The target is a bacterial DUF5615 domain-containing protein: MKIVIDESVSYGLAEILRKAGYVVISIADTSSAGKHDEEIFQTVTENNAILITRDYHFTNPLRFPPDKTGGIIYIRHGNLTSAEEIDLVQKFLSLHSYSGFSRRLVTLYKGRVKIR

The starting binder is an antibody Fv: VH: QVQLVESGGGVVRPGRSLRLSCAASGFTFSKPAMNWVRQAPGKGLEWVAYINKDGDEKYYRDSVKGRFTISRDDSKNTLYLQMNSLRTEDTAVYYCAKGLNIRVYGDYTHYALDVWGLGTTVTVSS VL: DIVMTQSPLSLSVTPGEPASISCRSSQSLEVTPGIAAIDWYLQKPGHSPQLLIYLLDIRASGVPDRFSGSGSGTEYTLKISRVEAEDVGVYYCMQLYEFPYTFGQGTKLEIK

In silico complex, binder last:
């Protein structure tokens, strides 16, 4: 299972996910200036990957339809430390099967999980 | 639009020098690693040289070491290949190519060649 | 230097039929399980090369899903599930595991 993270996600989270058996990558320097988010999303949809991001733009379902992906996991920004970010994602993945969030938008924030 | 345009090719005799330029636009030139790849007439692709984003790591194929120098000028968005002591076997189309930066769990960074220039032709003949 | 050996060197395919191109490396290109430092490039007649697949099996942006990469250890394969006329050209594998970077010899794909 491939996970695409954007640059906003902590490096420590990427390492934890890799050790859990995921193939974790991040993509920079895309070929189209000003369309970085769209090119990341195209890679996610073309490879049926999970996208994990702190970038609010990926929560717009008209630009970034979750049903074309392995799931979009949005980590809501705030006062999260790297350790808190890791704990939120690990807890979510330990409690939810892939079939429960595939093709959906998951919003993670302190004390709450929303799956749409 | 990301674009790479090579120039500086030509016909020269063995032992002479040429300097190739690659003008970049449509992306932040200072971020990716850059490469030169060549293709002799009727032959396959051959990697020539690499330069990292900072310009402080350079690698060459053995057949050009000591003769070719890759460099970059980020203020001009330009990649260069200085080719000295040219030989007939250096005859090729020379492409510049941009690295697409893919990080794999922090210990490995992959630079796929996602954008290529149109190429510039270097002919070395007596 | 890592040697990349492609087979076949030439392939003639009826449109709509599958095609398979193999690449063998002189050493493992695996970086981590499920990722290898191998790319695939297509050079269409009269054009510059273009990236198709990177890191073993990841399709570059805009590449049709009929292209797929696979492999492990020292054996890698590019597959085209249904060849189209626009797929003609020369296919190259490339290792980016270590310098010097090296290409395979190329596989020319033609339509019958």
């Amino acid at each position: 299972m491939k996970i695409v993270i954007d640059e906003s996600v902590s490096y420590g989270l990427a390492e934890i996910l890799r050790k859990a058996g995921y193939v974790v990558i991040s993509i920079a320097d895309t070929s189209s200036a000003g369309k970085h988010d769209e090119e990341i999303f195209q890679t996610v949809t073309e490879n049926n990957a999970i996208l994990i991001t702190r970038d609010y733009h990926f929560t717009n379902p008209l630009r970034f339809p979750p049903d074309k992906t392995g799931g979009i996991i949005y980590i809501r920004h705030g006062n999260l430390t790297s350790a808190e970010e890791i704990d939120l994602v690990q807890k979510f993945l330990s409690l939810h099967s892939y079939s429960g969030f595939s093709r959906r938008l998951v919003t993670l924030y302190k004390g709450r999980v929303k799956i749409r | 639009q990301v674009q790479l345009v090579e120039s500086g090719g030509g016909v020269v005799r063995p032992g002479r020098s040429l300097r190739l330029s690659c003008a970049a636009s449509g992306f932040t030139f200072s971020k990716p690693a850059m490469n030169w790849v060549r293709q002799a007439p009727g032959k396959g692709l051959e990697w020539v040289a690499y330069i990292n984003k900072d310009g402080d790591e350079k690698y060459y194929r053995d057949s050009v070491k000591g003769r070719f120098t890759i460099s970059r000028d980020d203020s001009k968005n330009t990649l260069y290949l200085q080719m000295n002591s040219l030989r007939t076997e250096d005859t090729a189309v020379y492409y510049c190519a941009k690295g697409l930066n893919i990080r794999v769990y922090g210990d490995y960074t992959h630079y796929a060649l996602d954008v290529w220039g149109l190429g510039t032709t270097v002919t070395v003949s007596s | 230097d890592i040697v990349m050996t492609q087979s076949p060197l030439s392939l003639s395919v009826t449109p709509g039929e599958p095609a398979s191109i193999s690449c063998r490396s002189s050493q493992s290109l695996e970086v981590t399980p499920g990722i290898a430092a191998i790319d695939w490039y297509l050079q269409k007649p009269g054009h510059s090369p273009q990236l198709l697949i990177y890191l073993l099996d990841i399709r570059a942006s805009g590449v049709p899903d009929r292209f797929s990469g696979s492999g492990s250890g020292t054996e890698y394969t590019l597959k085209i599930s249904r060849v189209e006329a626009e797929d003609v050209g020369v296919y190259y594998c490339m290792q980016l595991y270590e310098f010097p970077y090296t290409f395979g010899q190329g596989t020319k794909l033609e339509i019958k």

The site centres on the target strand from Val23 to Ile27 and the loop after it. CDR-H3 pairs with the backbone at Ser26 and Ala28, CDR-H1 lies beside the loop, and CDR-L2 reaches Lys2 and the helix carrying Gln42, Glu46 and Asn47.

Binder residues are marked VH or VL, unmarked residues are the target's, and numbering is sequential along each chain. Every structure and outcome here reflects a prediction model's view of the interface, not a lab measurement.

## Mutant 1: VH Y105L

Under Y105L, the predicted affinity moves downward. VH Tyr105, in CDR-H3, only grazes Tyr11, Glu15, Arg18 and Val24, yet with leucine the model cannot place the binder reliably. Such light contacts do not explain the loss. The start remains the current lead.

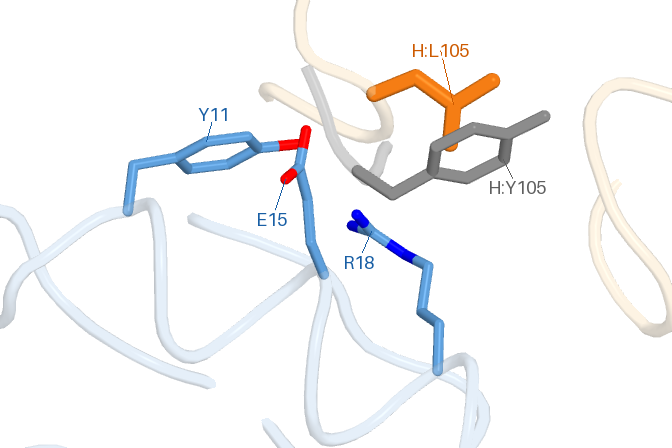
VH Y105L beside Tyr11, Glu15 and Arg18, with the old side chain gray, the new one orange and target residues blue. In every panel, a dashed line is a polar contact in that particular model; the text goes by what most predictions agree on, which may be fewer bonds.

## Mutant 2: VH I102S

If I had to sum up the prediction for I102S, it'd be far worse. VH Ile102, in CDR-H3, rests against Ile25 and Ile27, and with serine no dependable binding mode emerges. A small polar group probably cannot cover this hydrophobic patch, so isoleucine stays.

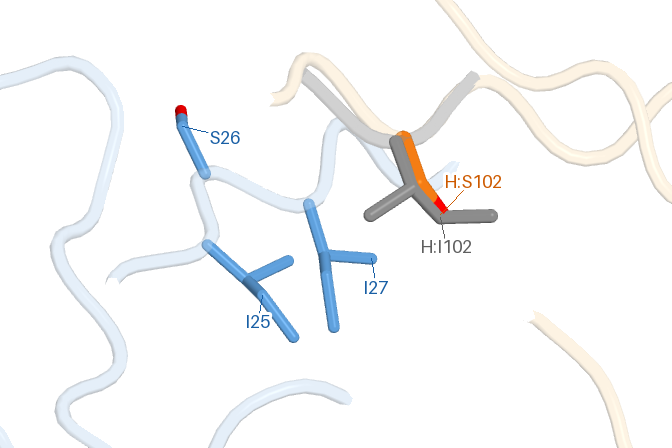
VH I102S with Ile25, Ser26 and Ile27.

## Mutant 3: VL S61K

With S61K, binding to the target rises, per the model. VL Ser61, in CDR-L2, hydrogen-bonds to Gln42. Lysine lies along Gln42 and Glu39 and forms a salt bridge with the latter, so its reach and charge plausibly help. This mutant becomes the current lead.

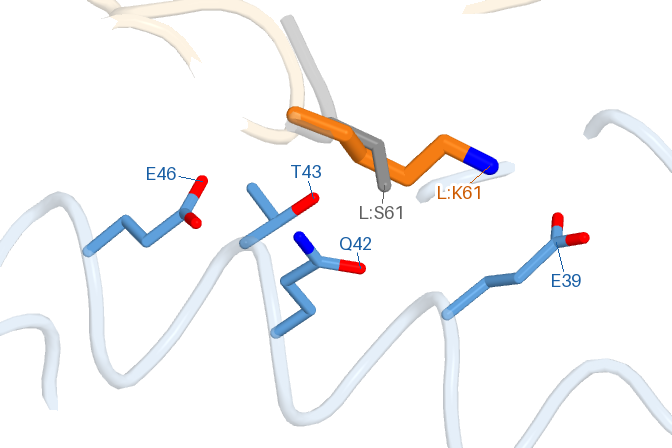
VL S61K with Glu39, Gln42, Thr43 and Glu46.

## Mutant 4: VL Y54S

Under Y54S, the computed affinity moves sharply downward. VL Tyr54, a framework residue, just brushes Ile27 and Thr43, while serine makes no lasting contact. That seems too little for so large a loss; the ring may also support neighbouring binder loops. Tyrosine stays.

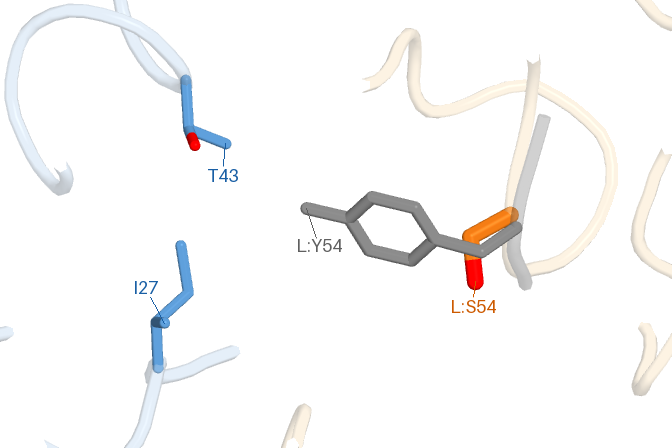
VL Y54S with Ile27 and Thr43.

## Mutant 5: VL I58W

In a word, the prediction for I58W is better. In the current lead, VL Ile58 of CDR-L2 contacts only Lys2. Tryptophan extends to Val4, Ile25, Thr43 and Asn47 as well, probably burying surface between the strands and the helix. Meanwhile VH Tyr105 leaves Ile5 and Val24 for Glu15 and Arg18, hydrogen-bonding to Glu15. The swap is carried forward.

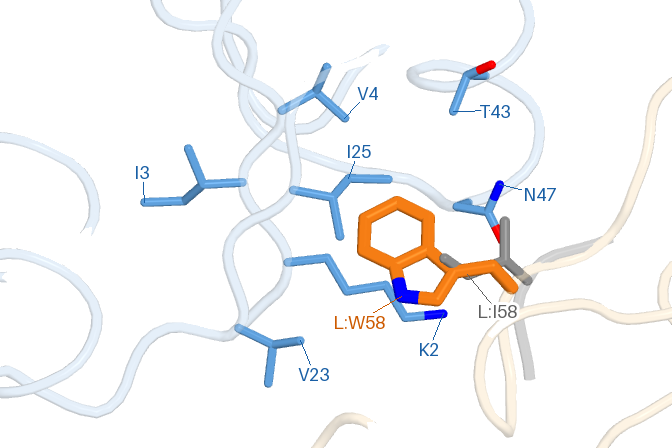
VL I58W with Lys2, Val4, Ile25, Thr43 and Asn47.

## Mutant 6: VL W58F

With W58F, modelled binding drops. Phenylalanine retains tryptophan's contacts with Lys2, Ile25 and Asn47 and picks up Val23, but loses Val4 and Thr43. Being aromatic is apparently not enough, as the smaller ring spans the site less well. The current lead keeps tryptophan.

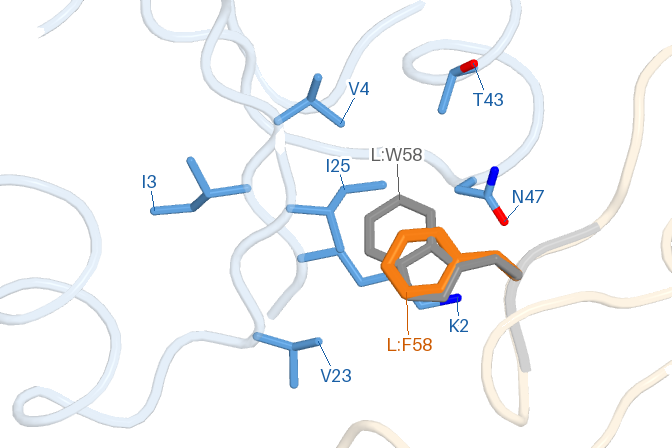
VL W58F with Lys2, Val4, Val23, Ile25, Thr43 and Asn47.

## Mutant 7: VH F27D

Under F27D, the predicted affinity hardly moves. VH Phe27, in CDR-H1, sits against Ser31. Aspartate keeps that contact and adds hydrogen bonds to the side chain and backbone of Ser32, while VH Tyr105 loses its bond to Glu15. The new bonds may merely repay the cost of stripping water from a carboxylate. The swap is not kept.

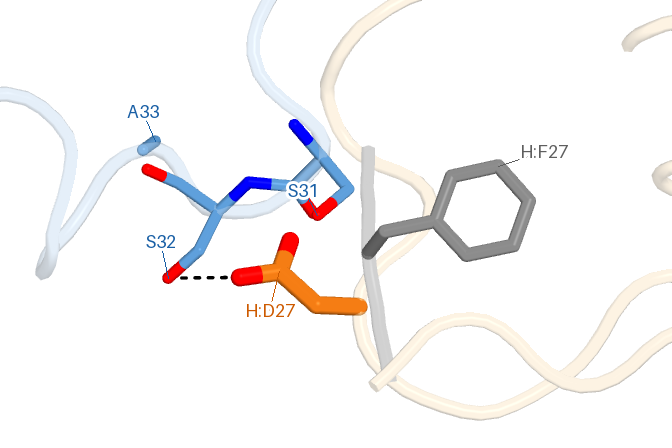
VH F27D with Ser31, Ser32 and Ala33.

## Mutant 8: VL R59Y

My word for R59Y, as computed, is neutral. VL Arg59, in CDR-L2, hydrogen-bonds to the backbone of Glu46 and, through its own backbone, to Asn47. Tyrosine preserves only the Asn47 bond, and the salt bridge from VL Asp57 to Lys2 also goes. Neither lost interaction seems decisive here. Arginine stays.

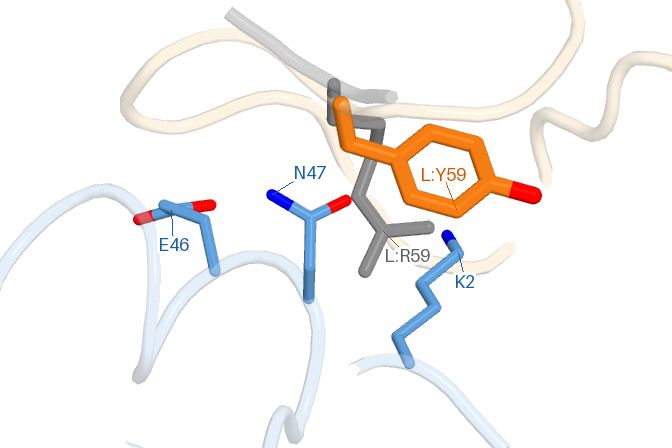
VL R59Y with Lys2, Glu46 and Asn47.

## Mutant 9: VH Y105L

When Y105L is tried on the current lead, binding holds steady, per the model. Tyrosine's hydrogen bond to Glu15 and its packing against Glu15 and Arg18 give way to a bond from the leucine backbone to Tyr11. The same swap hurts the starting design, so perhaps the improved VL contacts now cushion it. Tyrosine is retained.

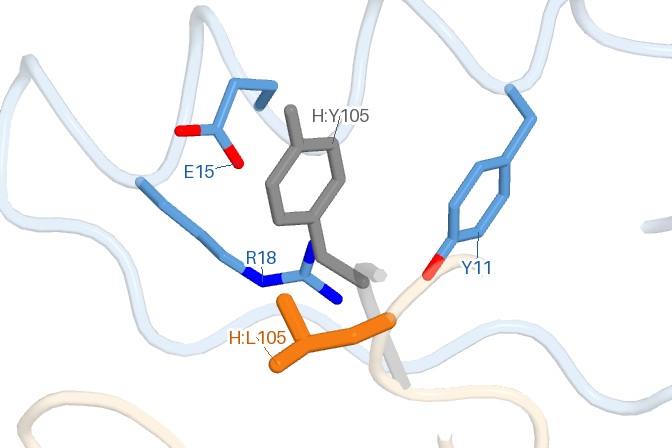
VH Y105L with Tyr11, Glu15 and Arg18.

## Mutant 10: VH G106Y

Under G106Y, the expected affinity stays about level. VH Gly106, in CDR-H3, makes a backbone hydrogen bond to Tyr11, which the new ring only skims. VH Tyr105 lets go of Glu15 and Arg18, while the VH Gly26 backbone gains a bond to Ser32. These changes may offset each other, and glycine stays.

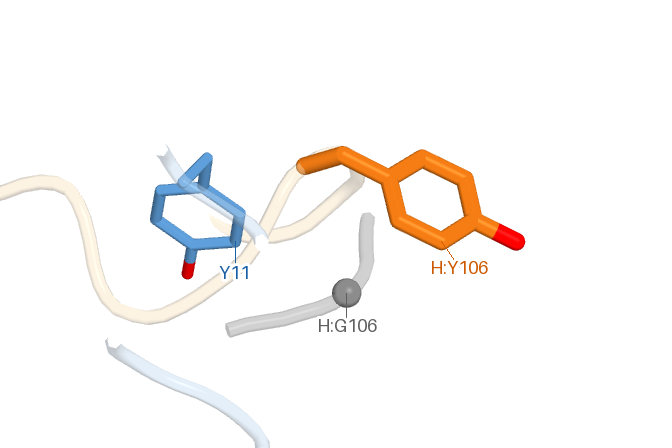
VH G106Y with Tyr11.

## Mutant 11: VH P32A

Summed up in a word, P32A is predicted to be better. VH Pro32, in CDR-H1, leans on Ser31, whereas alanine scarcely reaches Thr30. Direct contact shrinks, but the VH Gly26 backbone gains a hydrogen bond to Ser32. Removing proline's constraint may let the loop settle more comfortably. This becomes the current lead.

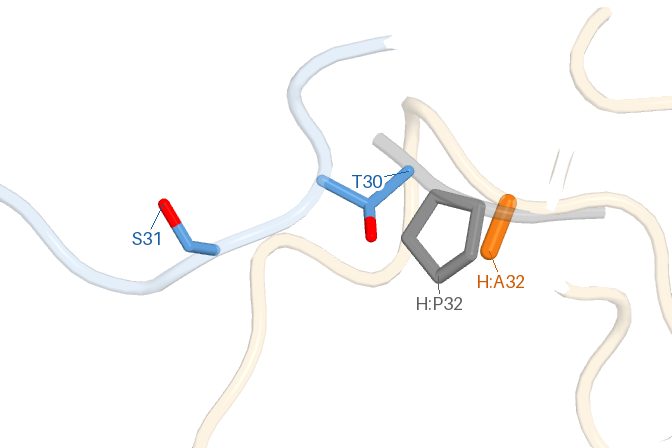
VH P32A with Thr30 and Ser31.

## Mutant 12: VH N101G

With N101G, modelled binding is essentially unchanged. VH Asn101, in CDR-H3, rests on Ala28 and pairs with its backbone. Glycine keeps the pairing and extends it to Asp29, suggesting that the main chain does the work here. CDR-H1 also trades backbone bonds with Thr30 and Ser32 for bonding and packing at Ser31. The swap is not carried forward.

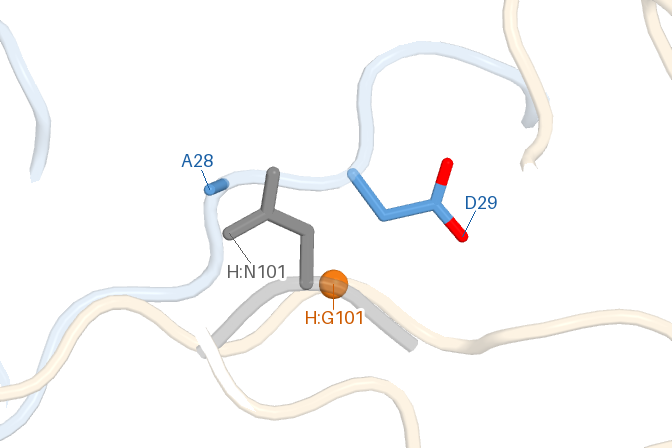
VH N101G with Ala28 and Asp29.

## Mutant 13: VL W58T

Under W58T, the predicted affinity moves steeply downward. Tryptophan's packing across Lys2, Val4, Ile25, Thr43 and Asn47 is replaced by a hydrogen bond to Lys2, and VL Asp57 loses its backbone bond to that lysine. VH Tyr105 gains backbone pairing and packing with Val24, which apparently cannot make up for the uncovered surface. Tryptophan stays.

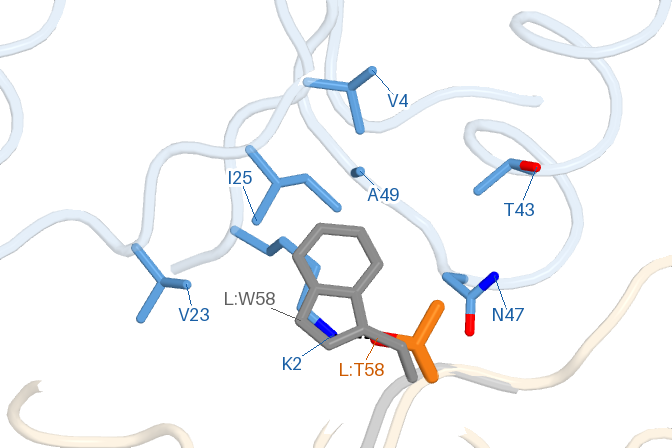
VL W58T with Lys2, Val4, Ile25, Thr43, Asn47 and Ala49.

## Mutant 14: VL I35A

If I had to give the computed result for I35A in a word, it'd be better. VL Ile35, in CDR-L1, presses against Val23, which alanine hardly meets. However, VH Tyr105 now pairs with the Val24 backbone and lies against Val24 and Ile25. Less bulk may let the strand sit closer to CDR-H3. The swap joins the current lead.

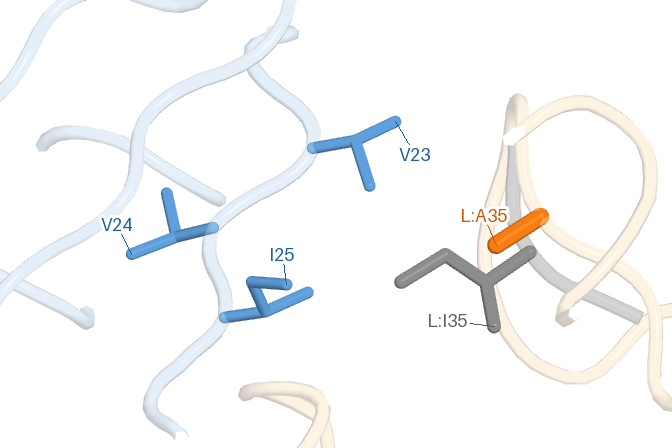
VL I35A with Val23, Val24 and Ile25.

## Mutant 15: VL K61S

With K61S, binding holds steady, per the model. VL Lys61 by now only rests against Gln42, without its Glu39 salt bridge. Serine restores the hydrogen bond to Gln42, and VL Arg59 gains a salt bridge to Glu46. Lysine's earlier advantage therefore seems to depend on context. The current lead is unchanged.

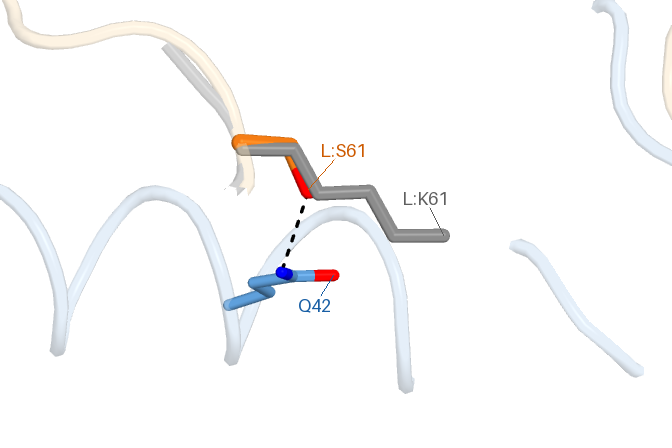
VL K61S with Gln42.

## What the target wants

The best design carries VH P32A and VL I35A+I58W+S61K. It has a confidently modelled interface and is predicted to bind far better than the start: VH: QVQLVESGGGVVRPGRSLRLSCAASGFTFSKAAMNWVRQAPGKGLEWVAYINKDGDEKYYRDSVKGRFTISRDDSKNTLYLQMNSLRTEDTAVYYCAKGLNIRVYGDYTHYALDVWGLGTTVTVSS VL: DIVMTQSPLSLSVTPGEPASISCRSSQSLEVTPGAAAIDWYLQKPGHSPQLLIYLLDWRAKGVPDRFSGSGSGTEYTLKISRVEAEDVGVYYCMQLYEFPYTFGQGTKLEIK

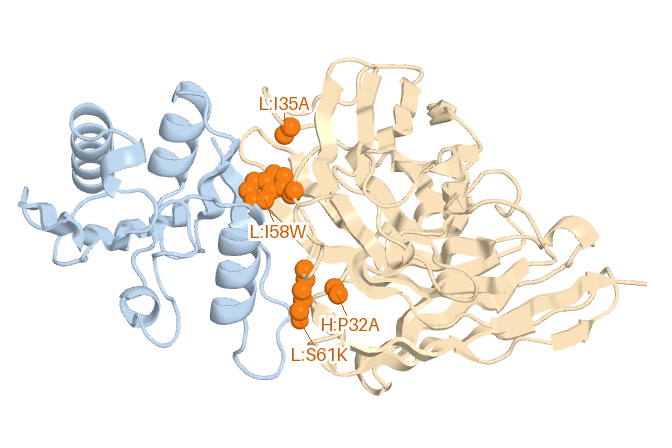
The whole final complex, with the target pale blue, the binder pale orange and side chains that differ from the start as orange spheres.

The predictions favor a CDR-H3 that follows the target's backbone, with VH Asn101, VH Arg103 and VH Tyr105 pairing with Ala28, Ser26 and Val24, respectively. They favor a hydrophobic side chain at VH 102 over Ile25, and a broad ring at VL 58 spanning strands and helix, where tryptophan beats isoleucine, phenylalanine and threonine. Tyrosine is the safer choice at VL 54 and VH 105, though leucine can stand in at the latter in an improved background.

Around this core, alanine is preferred at VH 32 and VL 35, probably because it lets other residues engage. Lysine at VL 61 helps only in some settings, and the swaps tried at VH 27, VH 101, VH 106 and VL 59 make little predicted difference. Above all, the predictions argue against small polar side chains at VH 102, VL 54 and VL 58.